# Mutating a nanobody against a Nitratiruptor acylphosphatase

The target was acylphosphatase from an unclassified Nitratiruptor.

Target sequence: MKNCRCRVYGRVQGVWFRKFTQNIANELGVSGWVRNMPDGSVEIEASMPKNVWPKFYEAIKQGPPLARVDRIEVEDIDKSYSGGFEVVR

Starting nanobody, numbered sequentially along the chain: QVQLVESGGGLVRTGGSLRLSCAASGSTSNIVYMKWYRQAPGLQREWIATILQRGPVLYASSVEGRFTGSRENEETVYLYLNNLEPEDTAVYYCEVTVIPGGRGYWGQGTQVTVSS

Backbone model:
């Protein structure tokens, strides 16, 4: 299992990025959450099979059409998620 | 308002191949994704593939390796169905999601029938 925190920088708020991420996560069976951060970035915490990680990463790197993803910081975490993928406030 | 037309379905023997196409028209700026689903008789609609504007094609595990999605342009995608089996018999649907609003639109479907 891959358990990670991702911090996504760029023009990533107000461009449907969280909903895009939730949709991709649901298709790939990724569990966790996505949230807008006060500094303009988006934060994700997610759990998935290791073979799913490259697909998920490439999707969030591209983002929806109006987004511009400049940088993603990725960190392994101890917390593990199961169930669905939520957009949180 | 988006209209979708799927085509390319038909009757093929086991092991055969088909190419499905989906053409979107109307208010098609800012398509987030174009997706393929299928629905076999008596079963729930099943996600098959998601085709992003620039990113990878994502596949359901049940078809990965046999089906290939591709994009001709912003409004037209294909689904290549290879090594077809009777279990692939279904109506295949295209869906698009557009922004702003995140509204989804569906086509009428195209029938694929795989005979033994």
């Amino acid at each position: 299992m891959k358990n990670c925190r991702c911090r996504v920088y760029g023009r990533v708020q107000g461009v449907w990025f969280r909903k895009f991420t939730q949709n991709i996560a649901n298709e790939l069976g990724v569990s966790g959450w996505v949230r807008n951060m006060p500094d303009g970035s988006v934060e994700i915490e997610a759990s998935m099979p290791k073979n799913v990680w490259p697909k998920f990463y490439e999707a969030i790197k591209q983002g929806p059409p109006l987004a511009r993803v400049d940088r993603i910081e990725v960190e392994d975490i101890d917390k593990s998620y199961s169930g669905g993928f939520e957009v949180v406030r | 308002q988006v209209q979708l037309v799927e085509s390319g379905g038909g009757l093929v023997r086991t092991g055969g191949s088909l190419r499905l196409s989906c053409a979107a028209s109307g208010s098609t700026s800012n398509i987030v994704y174009m997706k393929w689903y299928r629905q076999a008789p008596g079963l729930q609609r099943e996600w098959i593939a998601t085709i992003l504007q620039r990113g990878p094609v994502l596949y359901a595990s049940s078809v990965e390796g046999r089906f290939t999605g591709s994009r001709e342009n912003e409004e037209t995608v294909y689904l290549y169905l290879n090594n077809l089996e009777p279990e692939d018999t279904a109506v295949y649907y295209c869906e698009v999601t557009v922004i702003p609003g995140g509204r989804g639109y569906w086509g009428q479907g195209t029938q694929v029938t795989v005979s033994s």

All structures and binding outcomes described here were predicted by computation rather than measured.

## Leu58 to Phe

Changing the nanobody's Leu58 to Phe gave a mutant that came out far behind the starting design in the prediction. In CDR2, the leucine had rested against Ile24 on a target helix. The ring kept that contact and also reached the target's Leu28, Lys55 and Ala59, so lost contacts did not explain the result. A rigid aromatic may simply have fitted less comfortably. The starting design remained the template, the best design so far and the one on which the next mutant was built.

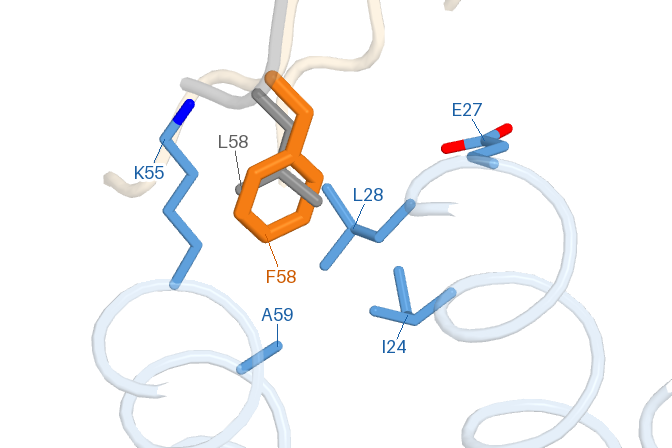
Leu58 to Phe near target Ile24, Leu28, Lys55 and Ala59, with the old side chain gray, the new one orange and target residues blue. Each close-up shows one of several predicted models, with close polar atoms joined by dashes; a bond that most other predictions lack is treated as absent in the text.

## Arg54 to Trp and Gly55 to Tyr

The mutant carrying Arg54 to Trp and Gly55 to Tyr also finished far behind in the prediction. In the template's CDR2, Arg54 lay against target Gln62, which Gly55 only grazed. The mutant could not be placed reliably on the target. Adjacent aromatics may have crowded the loop, though either mutation could have been responsible.

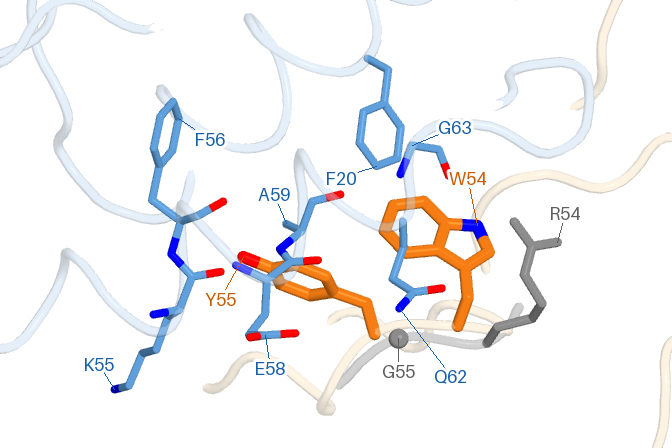
Arg54 to Trp and Gly55 to Tyr, overlaid on the template's pose near target Glu58, Ala59 and Gln62.

## Ile31 to Val

Shortening Ile31 to Val in CDR1 put the mutant behind the template in the prediction. Both side chains merely brushed target Pro65. The losses were in CDR3, where the nanobody's Thr97 left target Trp16 and its Ile99 left target Pro65. The isoleucine may therefore have helped position the binding loops while hardly meeting the target itself.

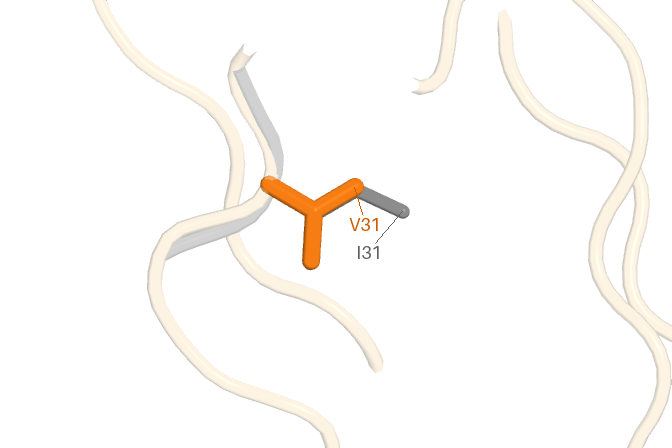
Ile31 to Val, with no target residue close enough to be drawn.

## Arg54 to Tyr and Gly55 to Ser

With Arg54 changed to Tyr and Gly55 to Ser, the prediction placed the mutant far behind. No dependable binding mode emerged to replace the template's approach to target Gln62. Serine is small, so bulk at position 55 was a less likely cause here. Losing the arginine, or the backbone freedom of glycine, could have unsettled the loop.

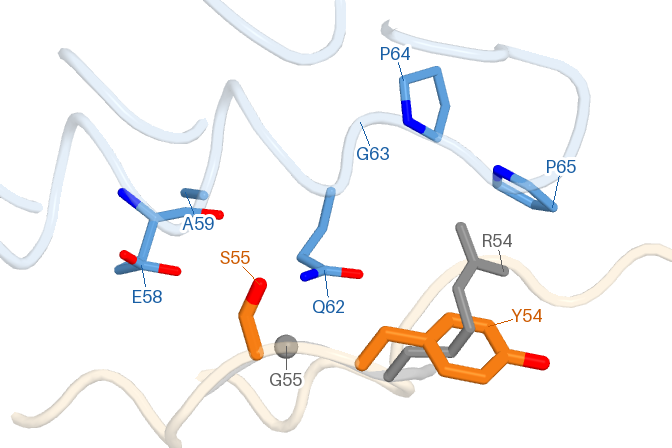
Arg54 to Tyr and Gly55 to Ser, superimposed on the template's pose beside target Gln62, Gly63 and Pro65.

## Arg54 to Ser and Leu58 to Met

Arg54 to Ser combined with Leu58 to Met came out well behind in the prediction. These CDR2 positions had packed against target Gln62 and Ile24, respectively, and the mutant's placement was uncertain. Serine lacks arginine's reach, while methionine is hydrophobic but floppier than leucine. Their effects could not be separated.

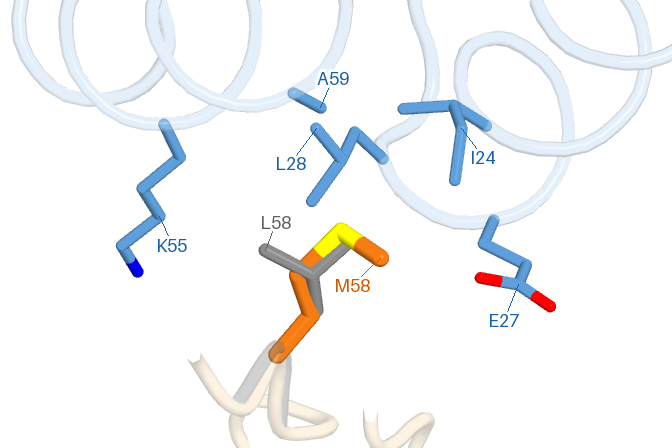
Leu58 to Met, overlaid on the template's pose near target Ile24, Leu28 and Lys55.

## Tyr33 to Ala and Leu58 to Ile

Pairing Tyr33 to Ala with Leu58 to Ile left the mutant far behind in the prediction. The CDR1 tyrosine had packed against target Trp16, Phe20 and Asn23 and hydrogen-bonded to that asparagine. Alanine could cover little of this surface, and isoleucine shifted the branch point of the side chain facing target Ile24. With no trustworthy model of the complex, both remained possible causes.

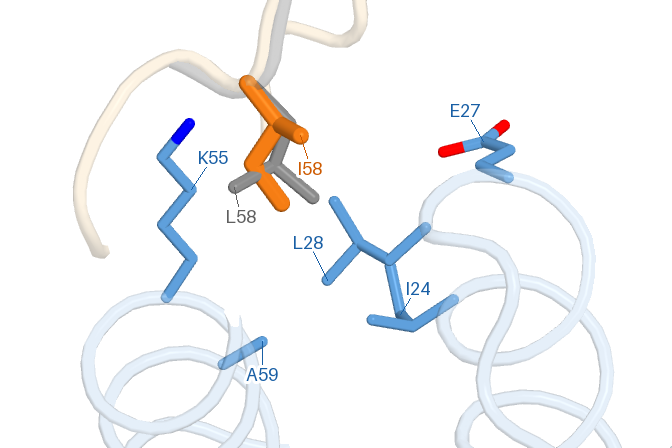
Leu58 to Ile, set onto the template's pose near target Ile24, Glu27 and Leu28.

## Ile31 to Glu and Thr50 to Ser

The prediction put Ile31 to Glu with Thr50 to Ser a long way behind the template. Ile31 had skimmed target Pro65, and Thr50, in CDR2, had hydrogen-bonded to target Glu27. The mutant did not settle into a convincing position. It had gained a charge at a hydrophobic site and lost a methyl beside a hydrogen-bonding hydroxyl, and either might have mattered.

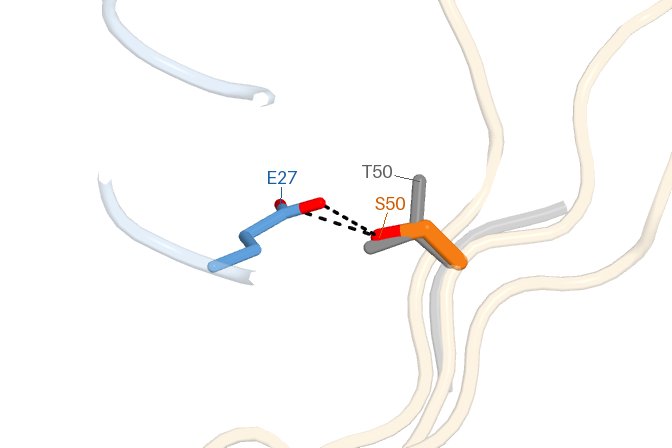
Thr50 to Ser beside target Glu27.

## Thr50 to Asn and Gly55 to Lys

Thr50 to Asn together with Gly55 to Lys likewise came out far behind in the prediction. Asparagine can donate a hydrogen bond, but with a different geometry from the threonine hydroxyl that met target Glu27. Lysine added a long, charged side chain where glycine had just reached target Gln62. The complex was too uncertain to show which was at fault.

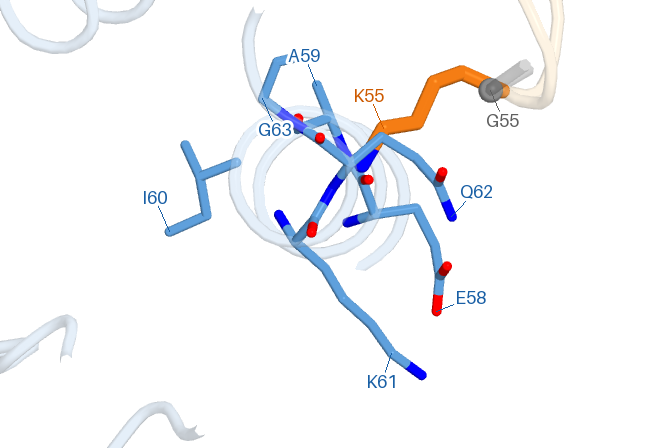
Gly55 to Lys, overlaid on the template's pose near target Glu58, Lys61 and Gln62.

## Leu58 to Arg and Thr97 to Arg

Replacing both Leu58 and Thr97 with Arg sent the mutant far behind in the prediction. The leucine had leaned on target Ile24 and the CDR3 threonine on target Trp16. No reliable arrangement was found afterwards, perhaps because long, charged side chains were hard to accommodate against these largely nonpolar partners.

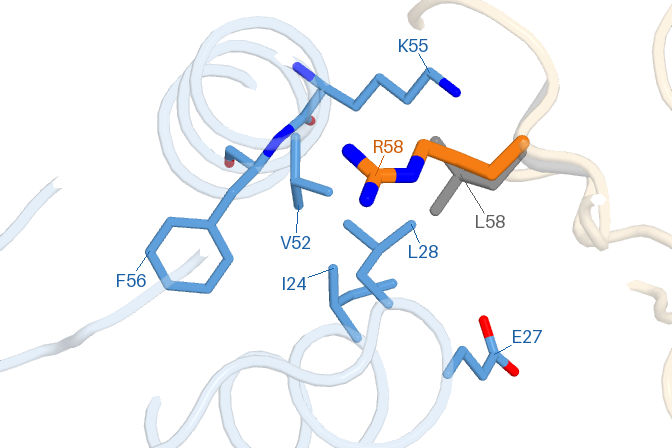
Leu58 to Arg, superimposed on the template's pose near target Ile24, Glu27 and Lys55.

## Tyr33 to Val and Arg54 to Ser

For Tyr33 to Val with Arg54 to Ser, the predicted result was far behind the template. Valine was hydrophobic but probably too short to span target Trp16, Phe20 and Asn23 as the ring had, and serine offered target Gln62 little to pack against. The mutant had no well-defined binding mode, and the starting design still stood as the template.

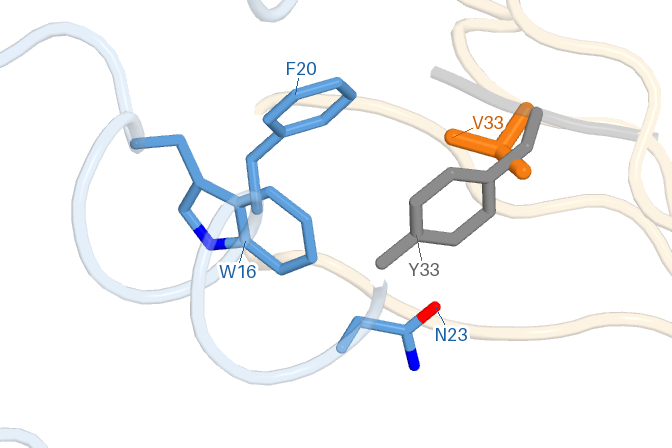
Tyr33 to Val, placed on the template's pose near target Trp16, Phe20 and Asn23.

## Gln53 to Ile and Pro56 to Val

The mutant with Gln53 to Ile and Pro56 to Val came out ahead in the prediction and became the template. In CDR2, Gln53 had made no steady contact, whereas isoleucine lightly touched target Gln62. Valine preserved the proline's packing on target Glu58 and extended it to Gln62. The nanobody's Arg54, between them, now also formed hydrogen bonds with Gln62 involving backbone atoms. The pair may have seated the loop more snugly against the end of this target helix, but neither mutation was tested alone.

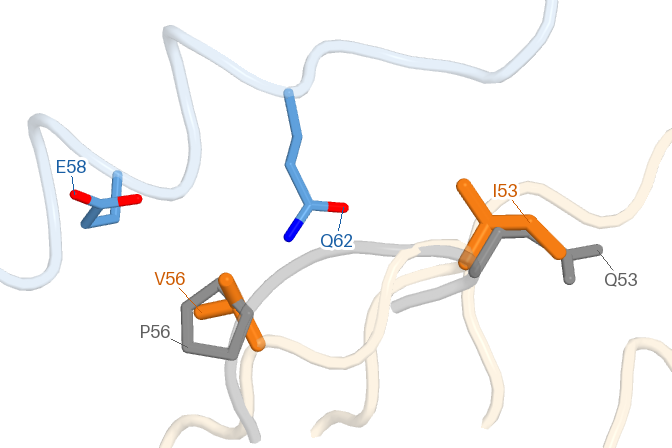
Gln53 to Ile and Pro56 to Val beside target Glu58 and Gln62.

## Thr50 to Ala and Arg54 to Tyr

Thr50 to Ala plus Arg54 to Tyr fell far behind the new template in the prediction. Thr50 had both hydrogen-bonded to and packed against target Glu27, and alanine lacked the hydroxyl for that bond. Tyrosine replaced the arginine that packed and hydrogen-bonded at target Gln62. With both sites altered, the mutant could not be positioned with any confidence.

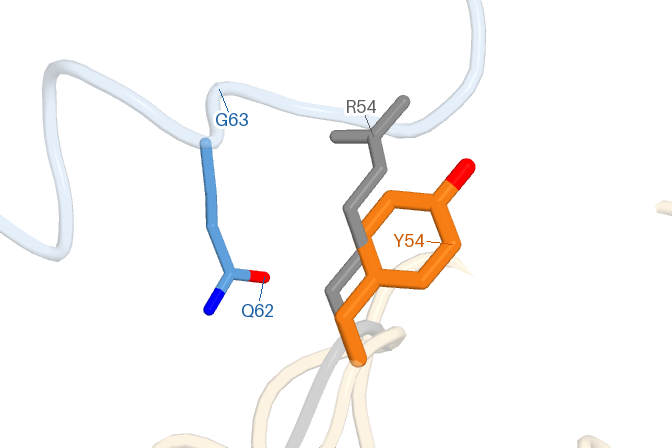
Arg54 to Tyr, overlaid on the template's pose near target Gln62 and Gly63.

## Tyr33 to Gly and Lys35 to Ile

Mutating Tyr33 to Gly and Lys35 to Ile produced a design that trailed far behind in the prediction. Glycine removed the ring that lay on target Phe20 and hydrogen-bonded to target Asn23. Isoleucine could not replace the salt bridge from the nanobody's Lys35 to target Glu27. Stripping CDR1 of these partners for the same helix plausibly explained why no clear binding mode remained.

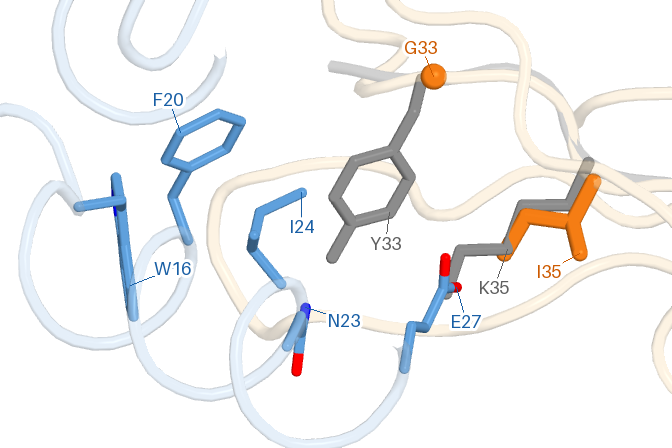
Tyr33 to Gly and Lys35 to Ile near target Phe20, Asn23 and Glu27.

## Thr50 to Ser

On its own, Thr50 to Ser came out far behind in the prediction. Serine kept the hydrogen bond to target Glu27 but lost the threonine's packing against it, and the nanobody's Leu52 no longer packed on target Phe20. A hydroxyl alone was apparently insufficient. The threonine's methyl may have helped hold this part of CDR2 in register with the target helix.

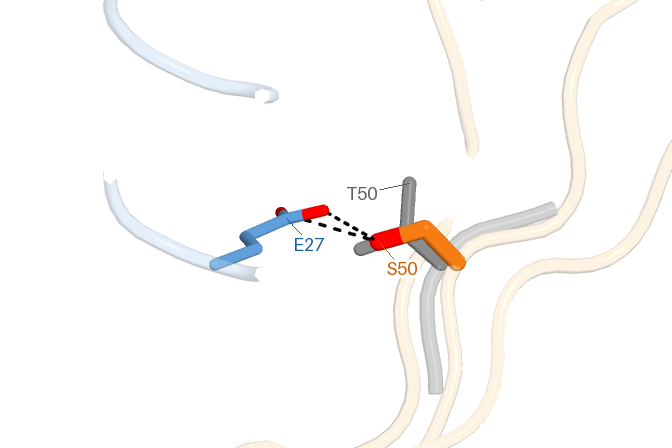
Thr50 to Ser next to target Glu27.

## Tyr33 to Asn

The single mutation Tyr33 to Asn ended far behind the template in the prediction. The tyrosine had packed on target Phe20 and Asn23 and hydrogen-bonded to the latter, while the mutant yielded no credible complex. Asparagine can form hydrogen bonds too, so the missing property was probably the ring's reach and broad packing surface.

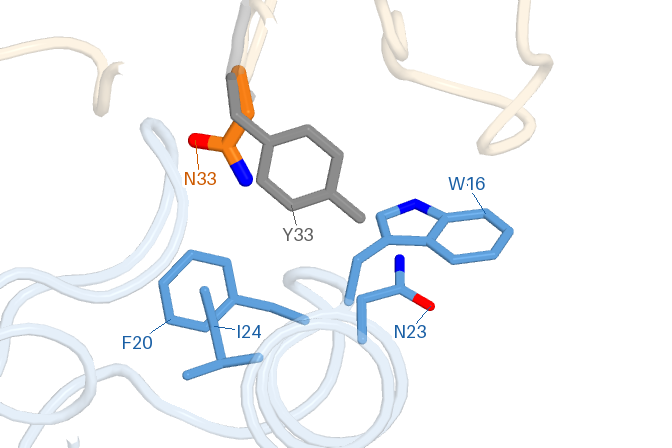
Tyr33 to Asn near target Trp16, Phe20 and Asn23.

## Asn30 to Val and Ile99 to Leu

Asn30 to Val with Ile99 to Leu moved ahead in the prediction, and both mutations were carried forward. In CDR1, the asparagine had only skirted target Pro65 and Leu66, whereas valine packed on Pro65, a natural partner for a small nonpolar side chain. In CDR3, leucine kept the isoleucine's contact with target Trp16 but gave up Pro65 and Leu66. The loops may have shared this hydrophobic patch more favorably, although the gain could not be assigned to either mutation.

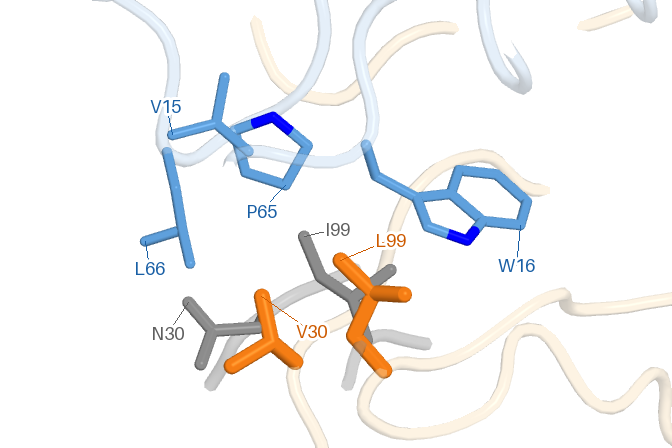
Asn30 to Val and Ile99 to Leu near target Trp16, Pro65 and Leu66.

## Tyr33 to Trp

Enlarging Tyr33 to Trp gave a mutant that came out ahead in the prediction and took over as the template. The indole kept the packing on target Phe20 and Asn23 and reached target Trp16, a contact the tyrosine had made in the starting design but had since lost. The hydrogen bond to Asn23 disappeared. Aromatic coverage thus seemed more valuable than that bond, consistent with the poor showing of every mutant with a smaller residue here.

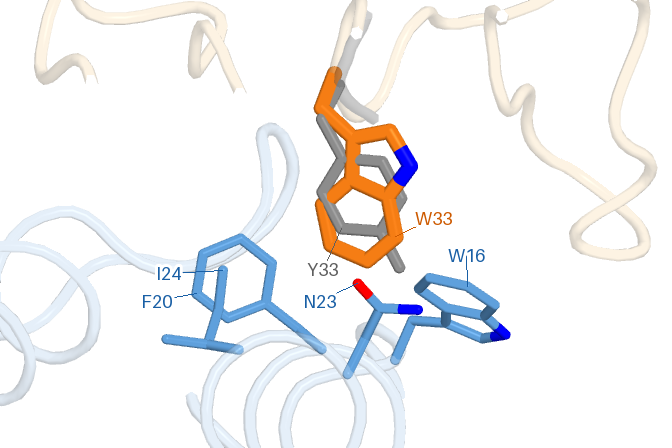
Tyr33 to Trp beside target Trp16, Phe20 and Asn23.

## Thr50 to Pro and Gly102 to Tyr

Combining Thr50 to Pro with Gly102 to Tyr left the mutant far behind in the prediction, and the template was retained. Proline removed the hydroxyl bonded to target Glu27 and constrained the backbone. Tyrosine added bulk in CDR3, where glycine had only glanced off target Trp16. No reliable placement was available to distinguish these effects.

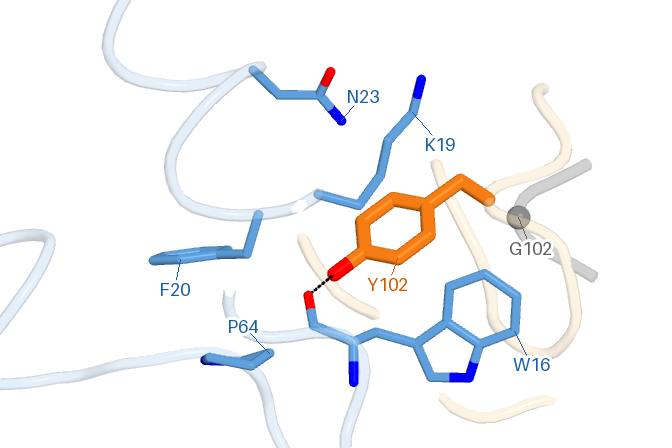
Gly102 to Tyr near target Trp16, Lys19 and Phe20.

## The resulting design

The best design carried Asn30 to Val, Tyr33 to Trp, Gln53 to Ile, Pro56 to Val and Ile99 to Leu. It came out far ahead of the starting nanobody in the prediction, with a confidently modelled interface.

Final sequence: QVQLVESGGGLVRTGGSLRLSCAASGSTSVIVWMKWYRQAPGLQREWIATILIRGVVLYASSVEGRFTGSRENEETVYLYLNNLEPEDTAVYYCEVTVLPGGRGYWGQGTQVTVSS

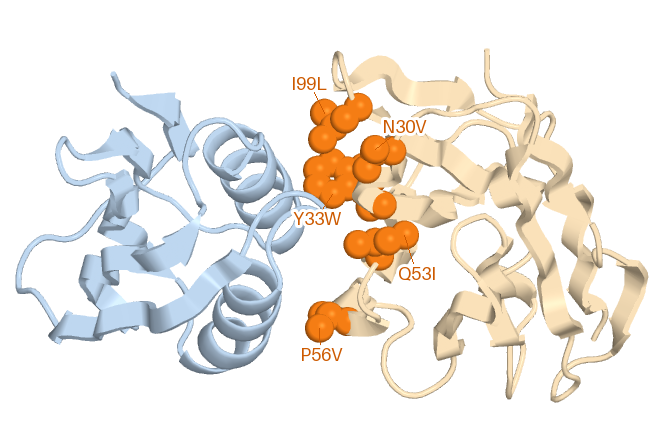
The whole final complex, with the target pale blue, the nanobody pale orange and side chains that differ from the start as orange spheres.

## What this target wants from a binder

The predictions favored nonpolar cover for the target's Trp16, Phe20 and Pro65. A large aromatic at nanobody position 33 was central, with Trp preferred to Tyr. Around it, the nanobody's Val32, Thr97 and Leu99 met Trp16, its Leu52 met Phe20, and its Val30, Val32 and Ile53 met Pro65. Position 31 did best as Ile, apparently in a supporting role.

The modelled polar contacts centered on target Glu27, which took a salt bridge from the nanobody's Lys35 and hydrogen bonds from its Trp47 and Thr50. Lys35 also bonded to target Asn23, and framework Glu64 paired with target Lys55. In CDR2, the favored design had Arg54 hydrogen-bonding to the backbone of target Gln62, Gly63 and Pro65, Val56 against Gln62, and Leu58 against Ile24 and Lys55.

The predictions argued most directly against shrinking nanobody position 33, trimming Thr50 or Ile31, and putting Phe at position 58. Mutants that replaced Lys35, Arg54, Gly55, Thr97 or Gly102 also fell far behind, but each carried a second mutation, so the case for keeping those residues was less certain.